User: The target is the CARD domain-containing protein from Plectus sambesii.

Target sequence: MDELKQKAIKRHYANLVDCMNSLRVMDRLGHLLSLEEMDLIRKLQFTHQERTRELIAILLRKNEELRPFDCFIEALEDTDENHKTIAEAILKTYVCHLLVSSKCCKTFLTTAENMTMVLLSLRGAQERRFQMLEKLNTICKSLNSH

Starting antibody Fv, numbered sequentially along each chain: VH: QVQLVQSGAEVKKPGASVKVSCKASGYNITDYHLSWVRQAPGQGLEWMGVIKRGSRTKYAQKLQGRVTMTTDTSTSTAYMELRSLRSDDTAVYYCARSLVYALDVWGQGTTVTVSS VL: DIQMTQSPSSLSASVGDRVTITCRASEDVGIYLSWYQQKPGKAPKLLIYAVAILQTGVPSRFSGSGSGTDFTLTISSLQPEDFATYYCQQSRPGYTFGQGTKLEIK

Modelled complex:
């Protein structure tokens, strides 16, 4: 996977580990993942967090020609509204990284005040989403313990 | 080399159906989403729907119940069928490869004329 | 449905002019904003995606900016081949196009 795309996913790593339903997301990645990779993630001895870490590690290692970032964003968007919110945050982070490497992005991010305001806005929205996702994660862990 | 080639112009009467084809080359049609967009004479672009990786569909609410989008992976061809045609369905119909953020490759368009 | 309103609906300009076209969304569309060029009798062509990122092969005289609901396409020095109709599109559900802006030679 391309370095800026990897950086975007890693920026949201804690939120993905806490809140992503790795099995549902993986079910939308069958065209990208091998049967062996899917079987590894399905192992019953893995916790929810371990499955998520493994899925992310597999995606980060995928060849860029396979479009693993786009496939991952699509899989998140197709899973549900909460995963779509995570997908939008990752995608915004990637676009911001692309804009930093260009003159237009340097202008957009030239003041500490603009950067601080963007980060505070994302942090505030993420904190509210995190609180809601923590409640959902508790419910999801309950359901996955069947 | 990525290319979308559409079927030829069609003339239909009100109440009929039309099925437009879109043949993809230079990529695997099941690796991408495909949208259909139409443009009435002298008007702007109207998104009709998407077929996601050749299987799952989502249609514009206005067209729900009248449109069907399918793929034939063996021929690398997508189809859009519009039923119960009306005169206001007269348009150029485009297929376009859909990415997460944009429609990056477009077919040449298929003119469909609905006249009584 | 998210409505996309372009301004102006048409404009006349000379070769070498700086041209600005605006697009306003009825709701926040985030970074899910793209721009297309369409010449008469031709299919639309993608120019810009994710607000500001140029599609491969698009000349650097084209640029995009904006955020949330207000977006701008700029052509820094108009060329003869740039006379066309321009559309914005949001892809944050429903895939809605603006009504278009026709750019004509003066």
């Amino acid at each position: 996977m391309d370095e800026l795309k990897q950086k975007a996913i890693k920026r949201h790593y804690a939120n993905l580990v806490d809140c992503m339903n790795s099995l549902r997301v993986m079910d939308r990645l069958g065209h990208l993942l091998s049967l062996e990779e899917m079987d590894l993630i399905r192992k019953l001895q893995f916790t929810h967090q371990e499955r998520t870490r493994e899925l992310i590690a597999i995606l980060l290692r995928k060849n860029e020609e396979l479009r693993p970032f786009d496939c991952f964003i699509e899989a998140l968007e197709d899973t549900d509204e909460n995963h779509k919110t995570i997908a939008e945050a990752i995608l915004k982070t990637y676009v911001c990284h692309l804009l930093v490497s260009s003159k237009c992005c340097k202008t957009f991010l030239t003041t500490a005040e603009n950067m601080t305001m963007v980060l505070l806005s994302l942090r505030g929205a993420q904190e509210r989403r995190f609180q809601m996702l923590e409640k959902l994660n508790t419910i999801c862990k309950s359901l996955n313990s069947h | 080399q990525v290319q979308l080639v559409q079927s030829g112009a069609e003339v239909k009467k009100p109440g009929a159906s039309v099925k437009v084809s879109c043949k993809a080359s230079g990529y695997n049609i099941t690796d991408y989403h495909l949208s259909w967009v139409r443009q009435a004479p002298g008007q702007g672009l109207e998104w009709m729907g998407v077929i996601k990786r050749g299987s799952r569909t989502k249609y514009a609410q206005k067209l729900q119940g009248r449109v069907t989008m399918t793929t034939d992976t063996s021929t690398s061809t997508a189809y859009m069928e519009l039923r119960s045609l009306r005169s206001d369905d007269t348009a150029v119909y485009y297929c376009a490869r859909s990415l997460v953020y944009a429609l990056d490759v477009w077919g040449q368009g298929t003119t469909v004329t609905v006249s009584s | 449905d998210i409505q996309m309103t372009q301004s102006p609906s048409s404009l006349s300009a000379s070769v070498g002019d700086r041209v600005t076209i605006t697009c306003r969304a009825s709701e926040d569309v985030g970074i899910y904003l793209s721009w297309y060029q369409q010449k008469p009798g031709k299919a639309p062509k993608l120019l810009i995606y994710a607000v500001a990122i140029l599609q491969t092969g698009v000349p650097s005289r084209f640029s995009g900016s904006g955020s949330g609901t207000d977006f701008t396409l700029t052509i820094s020095s108009l060329q003869p081949e740039d006379f066309a109709t321009y559309y914005c599109q949001q892809s944050r559900p429903g895939y809605t196009f603006g009504q278009g802006t026709k750019l004509e030679i003066k």

Expert: All structures and binding outcomes here are computed predictions, not measurements.

User: What happens with heavy Y101S and light G30V?

Expert: The modelled interaction gets much stronger, and this design becomes the parent sequence. In CDR-H3, heavy Y101 lay against target L91, whereas serine only grazes E74 and E77. In CDR-L1, light V30 brushes target K92, where glycine had no stable contact. The pose shifts: heavy H33 and R53 engage target D78 in place of heavy K52. The smaller serine may permit this resettling, but neither edit is tested alone.

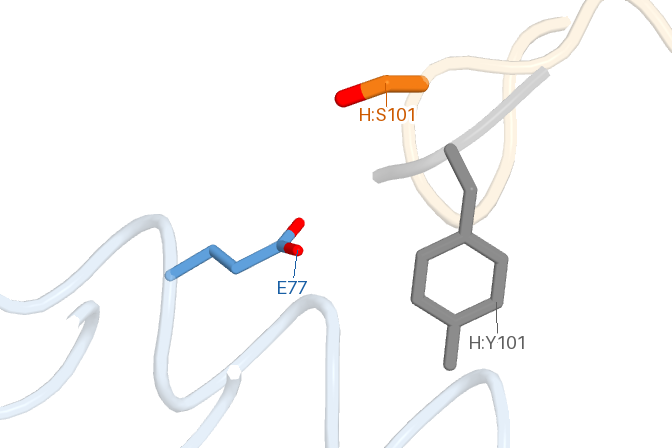
Heavy Y101S near target E77, with the old side chain gray, the new one orange and target residues blue. Each close-up shows one of several predicted models, with close polar atoms joined by dashes; a bond that most other predictions lack is treated as absent in the text.

User: How about heavy S98Y with heavy S101D?

Expert: This design underperforms badly in silico. Both CDR-H3 serines sat at the edge of target E74, and the variant has no reliable pose. Tyrosine may crowd the loop, or aspartate may repel target E74 and E77.

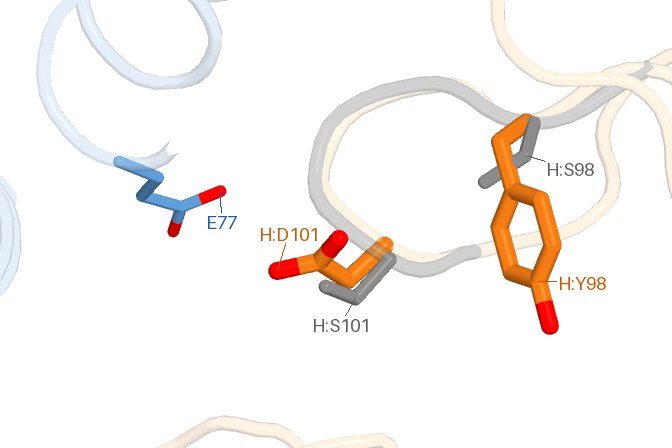
Heavy S98Y and S101D, shown with target E77.

User: And light Y32A with light A52Y?

Expert: It is predicted to bind far worse. Light Y32 hydrogen-bonded to target E77 and E88, which alanine's side chain cannot do. Light A52 in CDR-L2 rested on target L99, where a ring may not fit. With no dependable pose, both explanations are tentative.

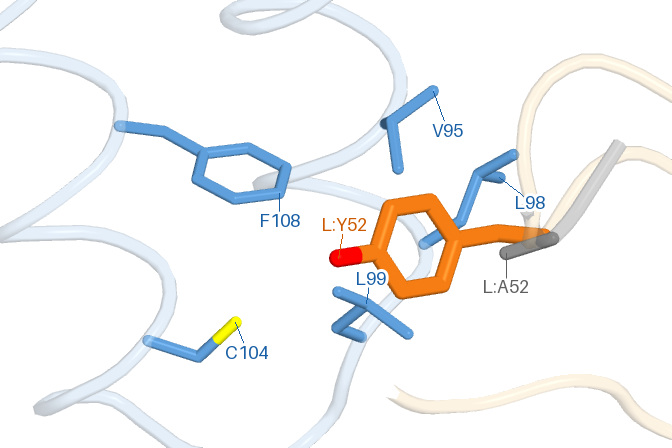
Light A52Y, shown with target V95, L98, L99, C104 and F108.

User: What do heavy V100A and light Y32R do?

Expert: The design comes out behind in the prediction. Heavy A100 keeps the backbone hydrogen bond to target E74 but loses valine's packing against D70 and I73. Light R32 forms a salt bridge with target E77, giving up tyrosine's contacts with K84 and E88. Either loss could outweigh the new bridge.

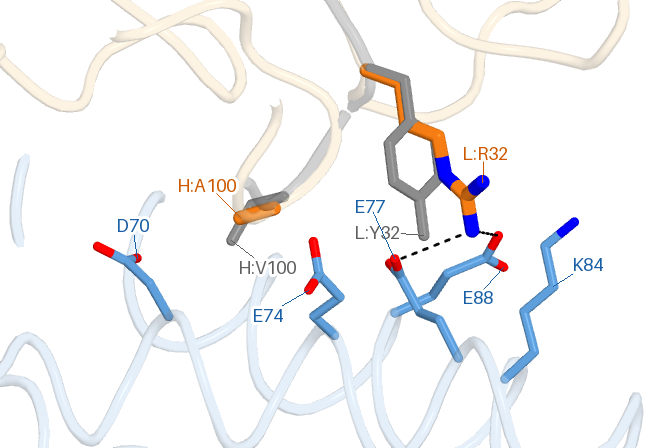
Heavy V100A and light Y32R among target D70, E74, E77, K84 and E88.

User: What about light I31D and light Y49Q?

Expert: The modelled interaction gets much weaker, and the pose changes. Light I31 lay across target L91, K92 and V95, while aspartate keeps only K92, through a salt bridge. At framework position 49, glutamine loses tyrosine's hydrogen bond and packing with target D70 and just skims T85. A charge seems a poor substitute for nonpolar coverage, though both edits may contribute.

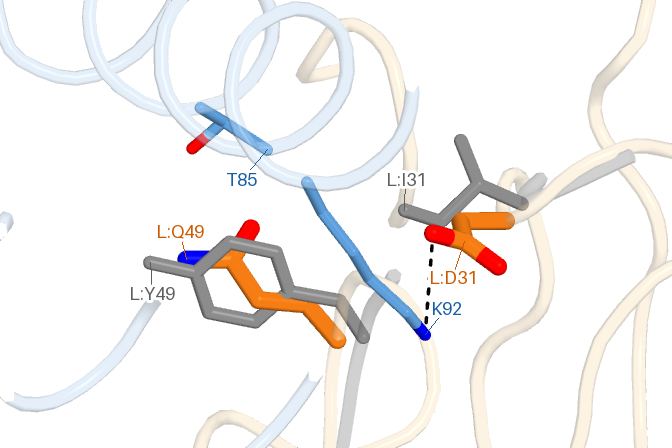
Light I31D and Y49Q, shown with target T85 and K92.

User: How does light V30S fare with light Y32R?

Expert: It outperforms the parent sequence in silico and takes its place. Light V30 hardly reached target K92, but serine's hydroxyl hydrogen-bonds to both E88 and K92. Light R32 turns tyrosine's hydrogen bonds with target E77 and E88 into salt bridges, and heavy V100 adds packing against target L91. Arginine bridged only E77 in the design with heavy V100A, so its value seems to depend on the accompanying residues.

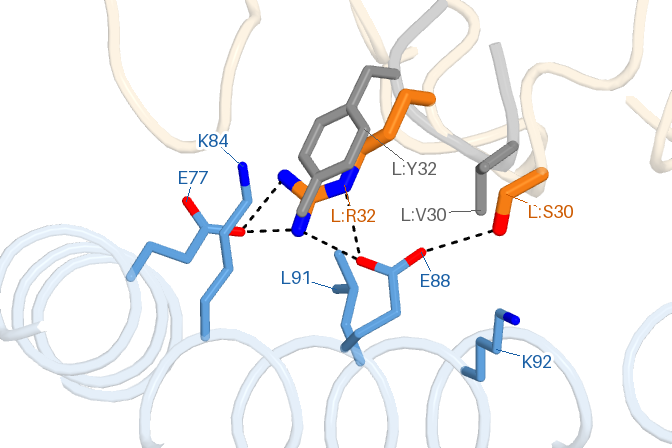
Light V30S and Y32R beside target E77, K84, E88, L91 and K92.

User: What follows from heavy D31F and light Y49W?

Expert: Predicted binding is far worse. In CDR-H1, heavy position 31 trades target H31 for L66. Light W49 leans on target L98 and, lacking tyrosine's hydroxyl, loses the bond to D70. The pose shifts, and heavy H33 loses its bond to target D78. The larger rings may displace the binder.

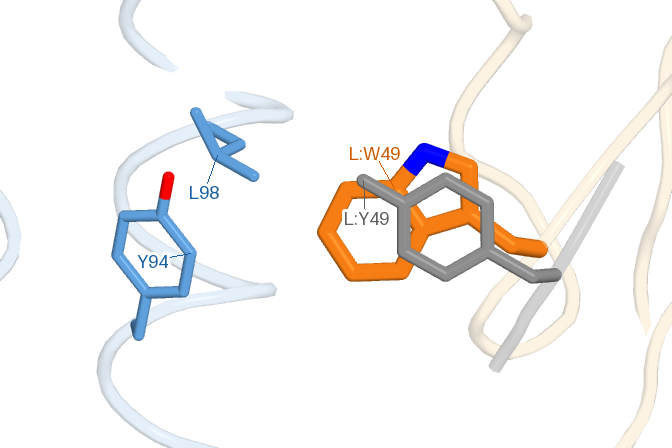
Light Y49W, shown with target Y94 and L98.

User: And light R32N with light A52K?

Expert: This pair falls far behind in the prediction, with no trustworthy pose. Short, neutral asparagine cannot reproduce arginine's salt bridges to target E77 and E88. Lysine also brings length and charge to the spot where alanine met the nonpolar target L99. Either could be responsible.

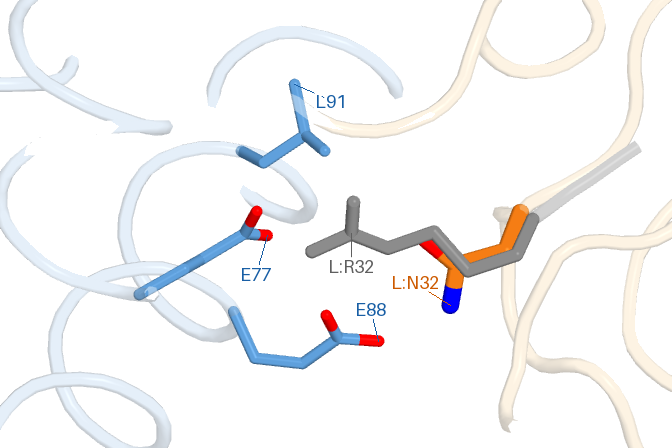
Light R32N, shown with target E77, E88 and L91.

User: What about heavy R53F and heavy L99Q?

Expert: The design is predicted to bind much worse. In CDR-H2, heavy R53 bridged to target D78 and hydrogen-bonded to the backbone of R28. Phenylalanine can do neither and finds no lasting contact. Heavy L99 covered target R67, D70 and E74, while glutamine retains only D70, so both loops lose grip in the model.

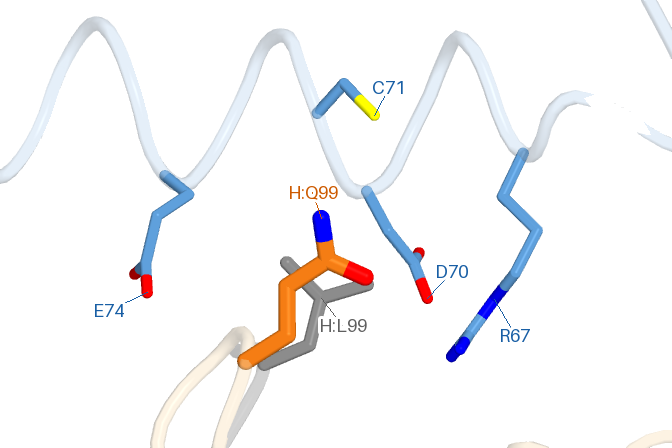
Heavy L99Q near target R67, D70, C71 and E74.

User: How do heavy D104E and light Y49L compare with the parent sequence?

Expert: They underperform by a wide margin in silico. Heavy E104 preserves aspartate's salt bridge with target R67, but light L49 loses tyrosine's hold on target D70 and gains nothing. That points to the missing tyrosine, although the longer glutamate could also carry a cost.

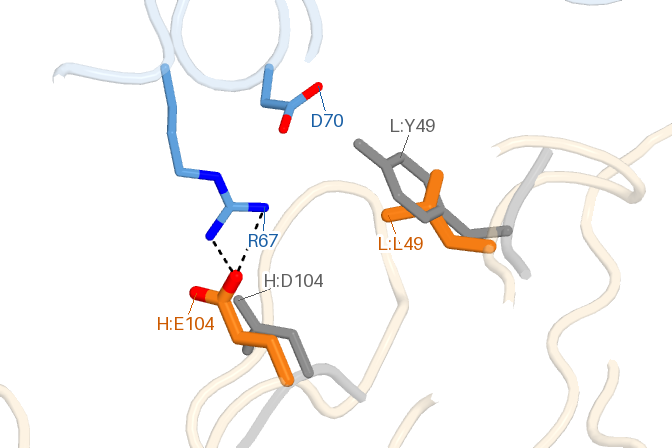
Heavy D104E and light Y49L, shown with target R67 and D70.

User: What happens with heavy S101T and light R32G?

Expert: The modelled interaction weakens sharply, and no convincing pose emerges. Glycine removes the side chain that bridged target E77 and E88. Threonine adds a methyl group where heavy S101 grazed target E74, an effect that cannot be separated here.

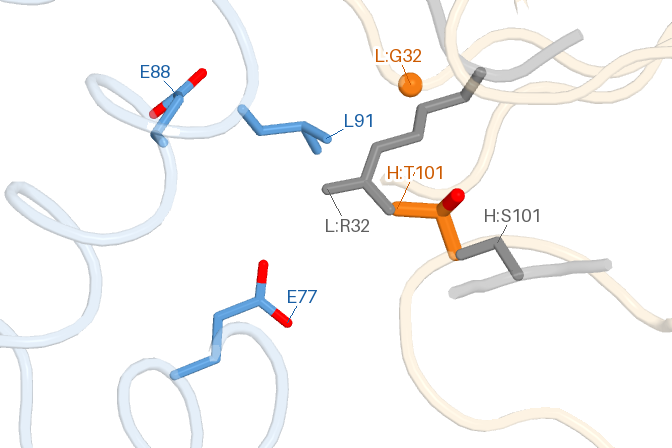
Heavy S101T and light R32G, shown with target E77, E88 and L91.

User: And light I31T with light R32T?

Expert: These come out far behind in the prediction, leaving the pose uncertain. Light I31 packed against target L91, K92, V95 and F108, a largely nonpolar patch that probably suits the smaller, polar threonine less well. Light T32 lacks the reach and charge to bridge target E77 and E88.

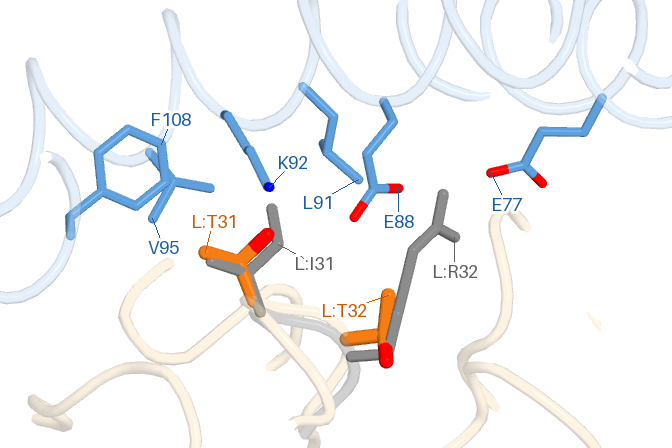
Light I31T and R32T, shown with target E77, E88, L91, K92, V95 and F108.

User: What do heavy R97H and heavy L99I do?

Expert: Predicted binding is about the same, so the parent sequence stays. Heavy R97 sat near the like-charged target R67, and histidine makes no persistent contact. Heavy I99 keeps leucine's packing on target D70 and E74 while trading R67 for C71. Both edits may be tolerated, or their effects may cancel.

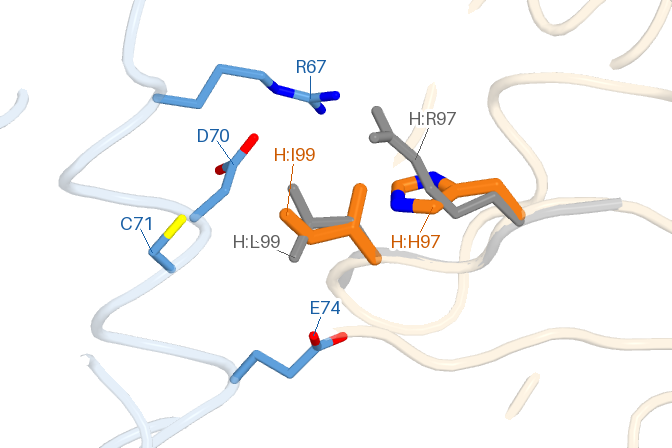
Heavy R97H and L99I near target R67, D70, C71 and E74.

User: How about heavy L99Y with light R32G?

Expert: The modelled interaction gets far weaker. Heavy Y99 keeps leucine's contacts and adds a hydrogen bond to the backbone of target C71. Light G32, however, loses both salt bridges, and packing by heavy V100 on target L91 and light I53 on target L98 disappears. Losing arginine is the likelier cause, though tyrosine is not tested alone.

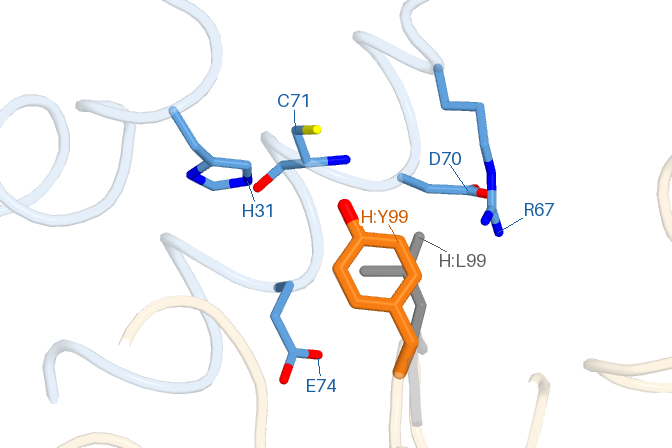
Heavy L99Y among target H31, R67, D70, C71 and E74.

User: Which design is best overall?

Expert: The one carrying heavy Y101S, light G30S and light Y32R. It has a confidently modelled interface and is predicted to bind far better than the start.

Final sequence: VH: QVQLVQSGAEVKKPGASVKVSCKASGYNITDYHLSWVRQAPGQGLEWMGVIKRGSRTKYAQKLQGRVTMTTDTSTSTAYMELRSLRSDDTAVYYCARSLVSALDVWGQGTTVTVSS VL: DIQMTQSPSSLSASVGDRVTITCRASEDVSIRLSWYQQKPGKAPKLLIYAVAILQTGVPSRFSGSGSGTDFTLTISSLQPEDFATYYCQQSRPGYTFGQGTKLEIK

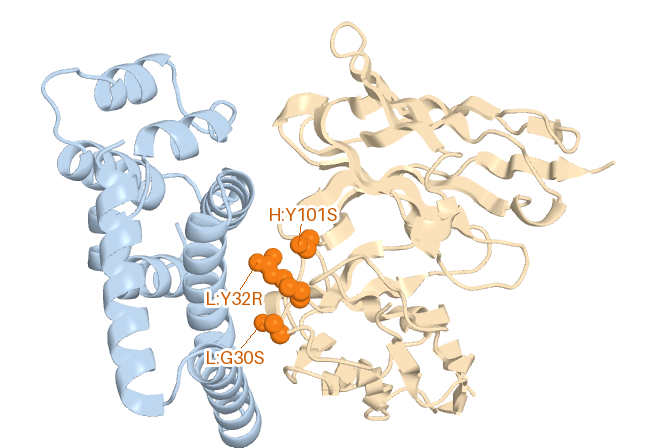
The final complex, with the target pale blue, the binder pale orange and side chains that differ from the start as orange spheres.

User: What does this target want from a binder?

Expert: The predictions favor polar partners for its acidic residues: arginine at light 32 for E77 and E88, serine at light 30 for E88 and K92, tyrosine at light 49 for D70, and heavy H33 and R53 for D78. They also favor aliphatic packing, with light I31 on target L91, V95 and F108, heavy V100 on I73 and L91, and leucine or isoleucine at heavy 99 along D70 and E74.

Small residues appear to suit heavy 98, heavy 101 and light 52. The predictions argue against short, neutral residues at light 32, polar ones at light 31 and replacing light Y49. Because the edits come in pairs, each single-position preference remains an inference.